# Substitutions in a minibinder against an archaeal FMN reductase-like protein

The target is an NADPH-dependent FMN reductase-like domain-containing protein from Archaea, or possibly one domain of it.

Target sequence: MRTRILGISGSPRINSNTSTLIETALESAKKEDALIEFIALSSFDIRECKHCNECTQLGKCIQEDDLNQIAERMALADGIIFGSPDHFASVAAPLKNLMDRTGRFLHLEGKVGCGFAVGRRSGVDHSLTSIIFYMMVKEMILPGGVYWPIGFALNPGDIRADTEAMAMATQMGKRVAQMASILVKNPVPWLHEPRPLGHKARFGDEWK

Starting binder sequence: PDVRNEDGEKIIIIKGVILRVDDDDVRPVSQGKFKVTVDIDEDDPNRVTVTIVDLDDDDGDTTVIEFNKDDDEVN

All structures and binding effects described here are computed predictions, not measurements.

## Design 1: E6F

E6F is predicted to make the binder neither stronger nor weaker. In the binder's first strand, E6 forms salt bridges with target R4 and R73, whereas phenylalanine only rests against target R4. Binder Q31 also loses its packing against target H192. The salt bridges seem dispensable, or the new packing offsets their loss. The starting sequence remains the template, the best design so far and the basis for the next.

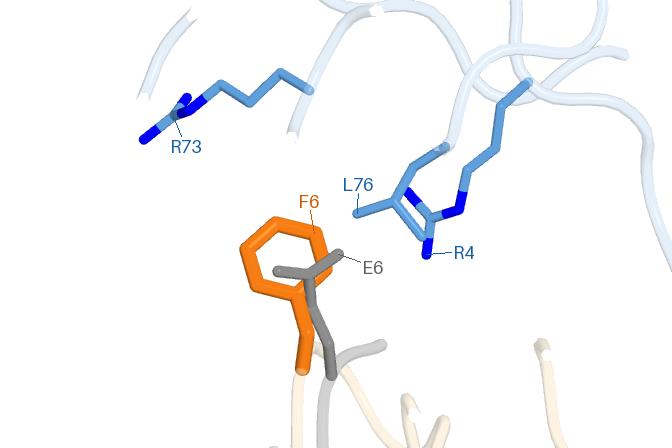
E6F, with the old side chain in gray, the new one in orange, and target R4, R73 and L76 in blue. Throughout, dashed lines are the polar contacts of just the one model drawn; the text counts only contacts that most of the models share.

## Design 2: R27Y/V29N/S30Y

When R27Y/V29N/S30Y is modeled, the complex is destabilized. In the template's fourth strand, R27 pairs with target D78 and lies against M1 and V184. Binder V29 covers target L76 and makes a backbone hydrogen bond to K111, while binder S30 only grazes the target. The variant cannot be placed reliably, so its contacts are unknown. Losing the charge pair or the nonpolar valine could be responsible, and the template stays.

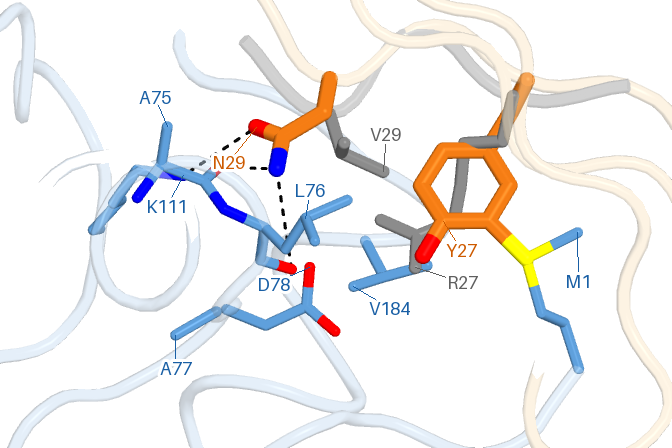
V29N and R27Y, with target M1, L76, D78, K111 and V184.

## Design 3: K33G

According to the prediction, the K33G variant binds better than the template. The loop lysine has no lasting target contact, and glycine only brushes target H107. Elsewhere, binder I18 gains packing against target A75, and binder R20 against target L76, while binder Q31 loses its packing against target H192. Glycine's backbone freedom may let the sheet settle onto the target helix. K33G is carried forward.

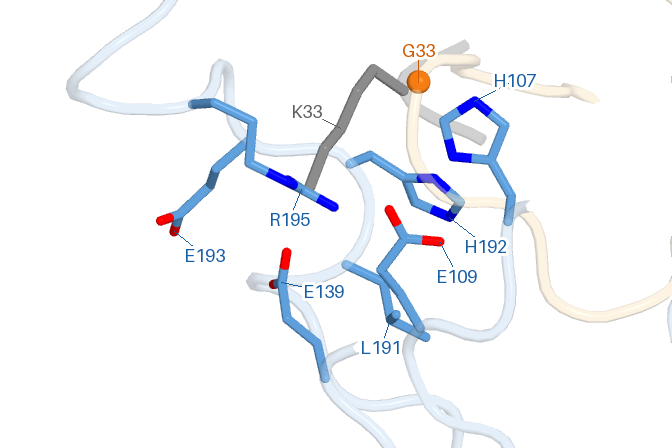
K33G, with target H107, E109, L191 and H192.

## Design 4: D25E/S30Y/Q31R

Should D25E/S30Y/Q31R be made, recognition of the target is expected to improve. Binder D25 scarcely reaches target M1, but the longer glutamate packs against it and hydrogen-bonds to its backbone. Binder S30 has no stable contact, whereas tyrosine spans target A75, L106 and H107 and hydrogen-bonds to the H107 backbone. Binder R31 turns a glancing contact with target L191 into packing. Longer reach plausibly helps, though no substitution is isolated. All three join the template.

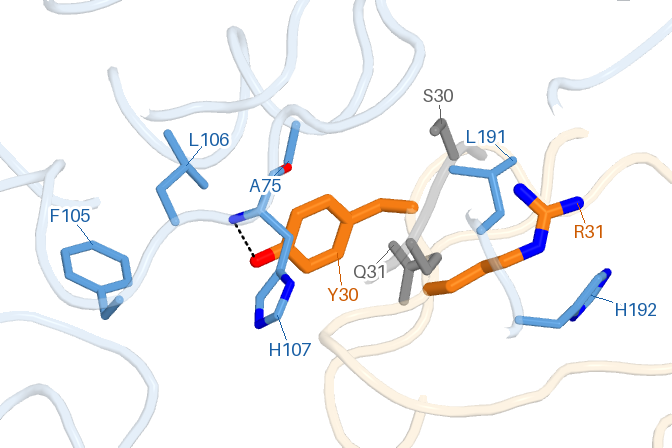
S30Y and Q31R, with the old binder laid onto the new pose beside target A75, L106, H107 and L191.

## Design 5: D7R

For predicted binding, D7R is detrimental. The loop aspartate forms a salt bridge with target R4, and arginine puts a like charge there instead. It keeps the contact with target L35 and adds a hydrogen bond to the target I36 backbone, but binder E6 loses its backbone hydrogen bond to target R4. Repulsion probably outweighs the gain, and the template keeps D7.

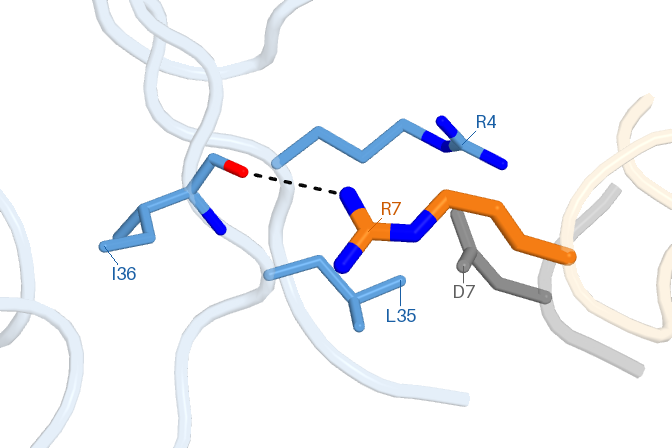
D7R, with target R4, L35 and I36.

## Design 6: D56Q

D56Q renders the binder far less potent in the prediction. The loop aspartate only skims target P194, while glutamine packs against P194 and R195. Binder E9, Y30 and G32 also gain contacts with target M1, L191 and E109, respectively. These added contacts do not explain the large loss. The substitution is dropped.

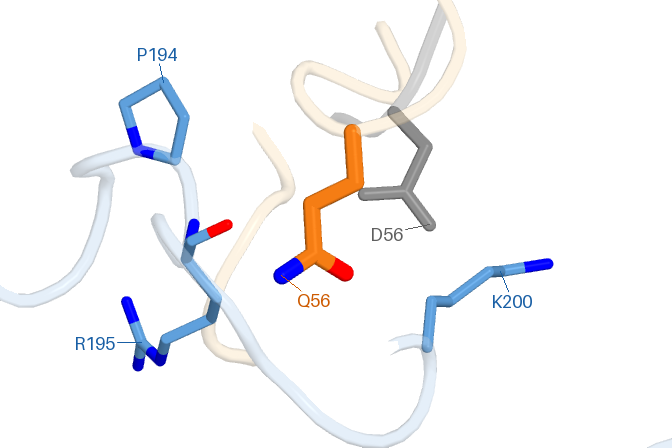
D56Q, with target P194, R195 and K200.

## Design 7: R4M

With R4M in the binder, the modeled complex is less stable. Binder R4, in the first strand, forms a salt bridge with E72 on the target helix, and methionine finds no steady partner. The lost charge pair is a plausible cause, despite new packing of binder E9 against target M1 and binder Y30 against target L191. The template is unchanged.

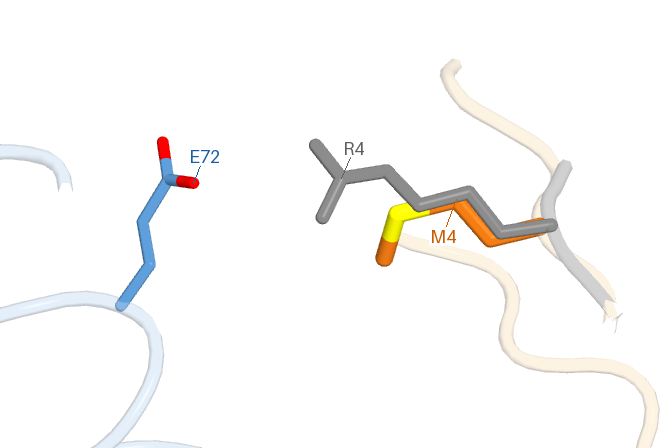
Binder R4M, with target E72.

## Design 8: N5E/I18A/D58P

The N5E/I18A/D58P variant is predicted to bind far worse than the template. In the binder's third strand, I18 sits against target A75, whereas alanine merely grazes L76. Binder R20 also loses its packing against target L76. Reduced nonpolar contact may explain the result. Binder positions 5 and 58 have no steady target contact before or after, but an added charge or a rigid proline could act indirectly. None is kept.

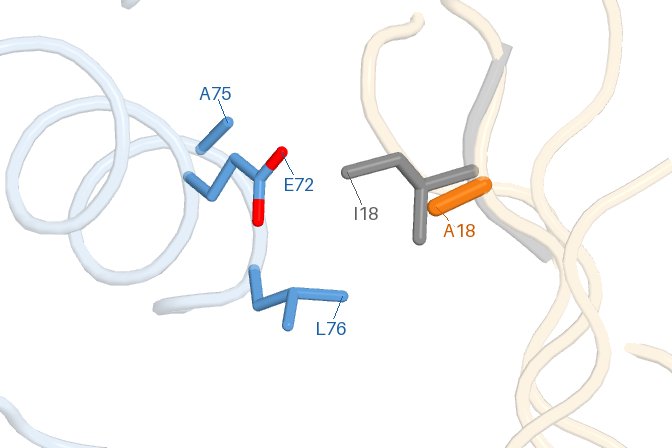
I18A, with target E72, A75 and L76.

## Design 9: I18V/R20Y/K35N

If I18V/R20Y/K35N is made, recognition is expected to deteriorate sharply. In the template, R20 lies against target M1, R4 and L76, hydrogen-bonds to the R2 backbone and pairs with D78, despite the nearby like charge of target R4. Binder I18 meets target A75, and binder K35 hardly reaches target H192. No dependable pose emerges for the variant. Tyrosine cannot supply the salt bridge, making R20Y a likely but unproven cause. The template stands.

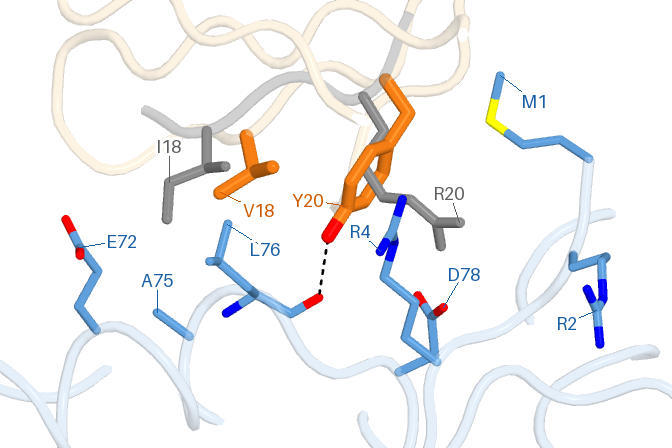
R20Y and I18V, with target M1, R2, R4, A75, L76 and D78.

## Design 10: I13K/R20Q/V36D

For computed binding, I13K/R20Q/V36D is strongly detrimental. The template's I13 packs against target E72, and its R20 supplies a charge for target D78 that glutamine lacks. Binder V36 has no steady target contact, but aspartate generally suits strands poorly and might disturb the fold. The variant's placement is too uncertain to reveal new contacts, and any of the three could contribute. All are discarded.

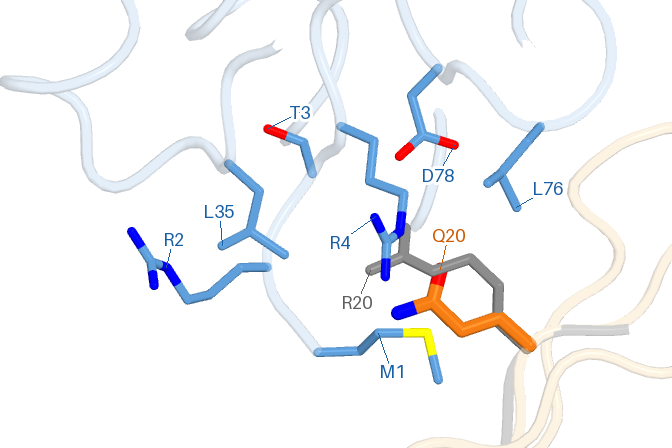
R20Q, with the variant laid onto the template's pose beside target M1, R2, R4, L76 and D78.

## Design 11: F34K/E42K/V74I

F34K/E42K/V74I is predicted to render the binder more potent. Binder position 34 lies in the fifth strand, and positions 42 and 74 lie in loops. None holds a target contact before or after, so direct contacts do not explain the gain. An effect through the fold or the more positive net charge is possible. This design becomes the template.

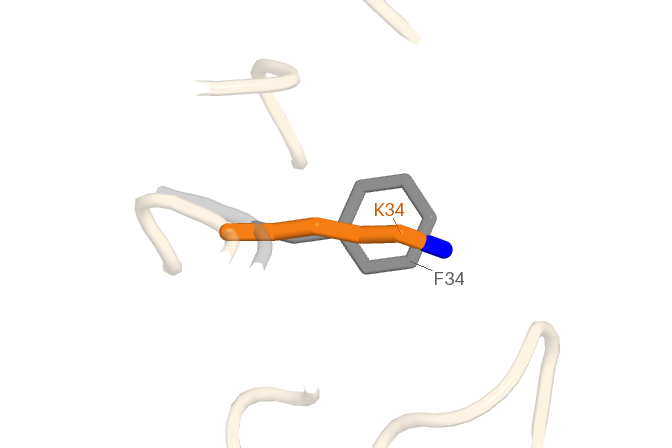
F34K, with no target residue close enough to be drawn.

## Design 12: E6W/R27I/L55H

When E6W/R27I/L55H is modeled, the complex is weakened. Tryptophan exchanges salt bridges with target R4 and R73 for packing against both and L76. Isoleucine still meets target M1 and V184 but cannot pair with D78. Histidine keeps leucine's contact with target P194 and loses H192. Other contacts rearrange: for example, binder E25 gains a salt bridge with target K185, while binder I13 leaves target E72. The lost D78 pairing is one possible cause, and the template is retained.

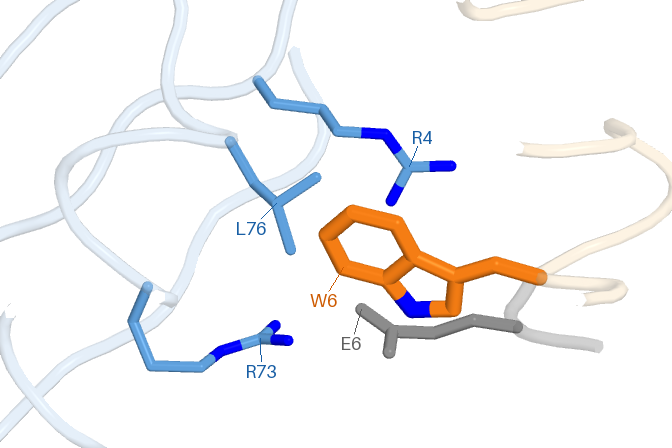
E6W, with target R4, R73 and L76.

## Design 13: R4V/G32N/L55N

According to the prediction, R4V/G32N/L55N binds about as well as the template. Valine gives up the salt bridge with target E72, and binder N32, like glycine, only brushes target H107. Binder N55 loses target P194 but stays against H192 and adds a hydrogen bond to its backbone. Given design 7, either the other substitutions compensate for the lost salt bridge, or valine suits the strand better than methionine does. The template does not change.

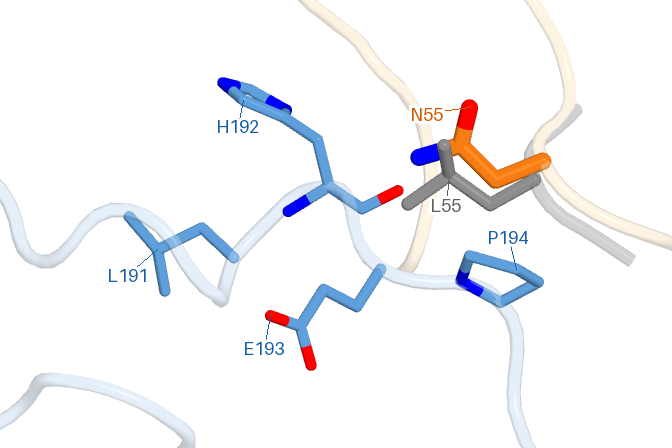
L55N, with target L191, H192, E193 and P194.

## Design 14: I11L/D22R/E25Q

Should I11L/D22R/E25Q be made, predicted recognition deteriorates greatly. The template's I11 covers target L76, while its D22 and E25 both lie against target M1. The variant has no trustworthy pose for comparison. Removing acidic side chains and adding arginine near the target's basic N-terminal segment may be unfavorable, although leucine's different branching could also matter. These substitutions are not adopted.

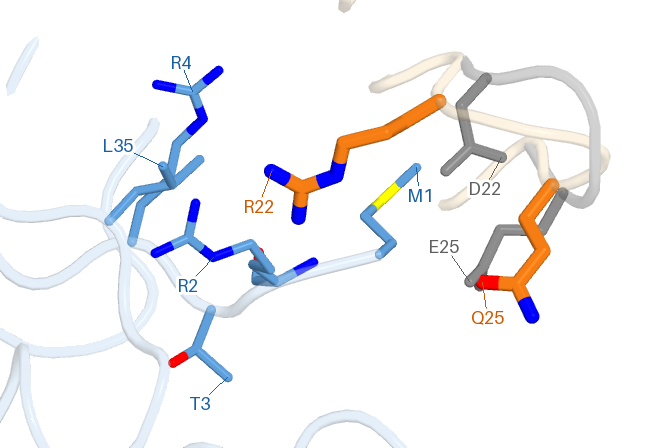
D22R and E25Q, with the variant laid onto the template's pose beside target M1, R2 and R4.

## Design 15: E9F/R20Q/L55I

For modeled binding, E9F/R20Q/L55I is highly detrimental. The binder shifts on the target. Phenylalanine meets target V184 and P187 where glutamate paired with target R4. Glutamine loses the arginine's network around target D78 and only grazes L191, and binder position 55 moves from target H192 and P194 to L58. Binder E6 and D7 also lose salt bridges with target R73 and R4, respectively. The replaced charges probably help orient the binder, though their effects are not separated. The template is kept.

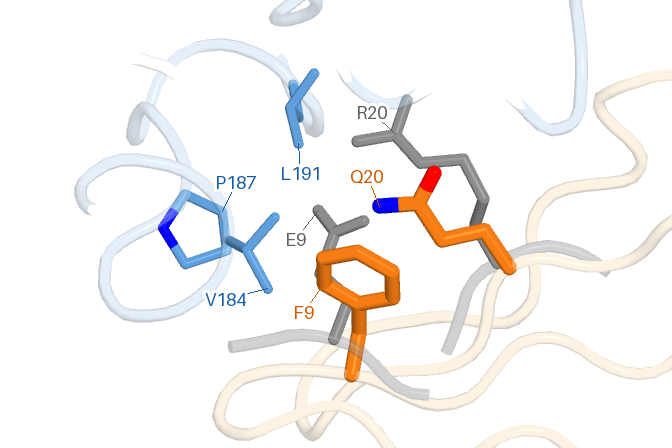
R20Q and E9F, with the old binder laid onto the new pose beside target V184, P187 and L191.

## Final design

The best overall is design 11, which carries K33G, D25E/S30Y/Q31R and F34K/E42K/V74I. It is predicted to bind far better than the starting binder, and its interface is modeled with confidence.

Final binder sequence: PDVRNEDGEKIIIIKGVILRVDDDEVRPVYRGGKKVTVDIDKDDPNRVTVTIVDLDDDDGDTTVIEFNKDDDEIN

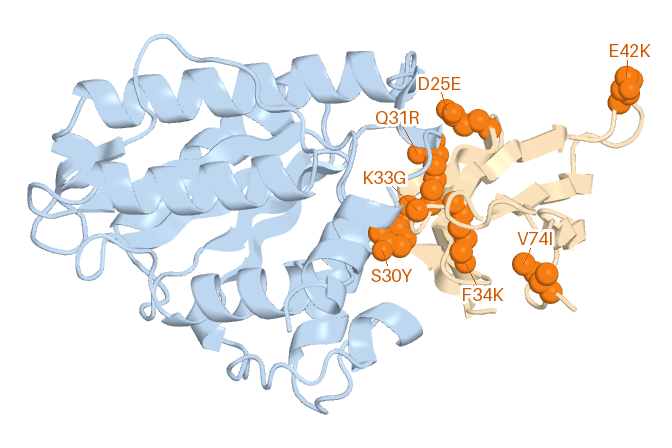
The final complex, with the target in pale blue, the binder in pale orange, and side chains that differ from the start as orange spheres.

## What this target wants from a binder

The predictions favor a sheet that covers target A75 and L76 with nonpolar side chains, here binder I11, I18 and V29, and surrounds them with complementary charges. Binder R20 and R27 pair with target D78, binder D7 and E9 pair with target R4, and binder D22 and E25 sit against target M1. Glycine is favored at binder position 33, as is the combination of E25, Y30 and R31, whose tyrosine reaches target L106 and H107. F34K/E42K/V74I helps as a group without direct contact.

Binder position 6 tolerates phenylalanine. Arginine is preferred to methionine at binder position 4, opposite target E72, although valine is tolerated in one combination.

The predictions disfavor arginine at binder position 7 and, strongly, glutamine in place of D56, despite its extra contacts. Every design replacing binder I11, I18, R20, D22, R27 or V29 also has weaker predicted binding, but each carries several substitutions, so the importance of these individual positions remains an inference.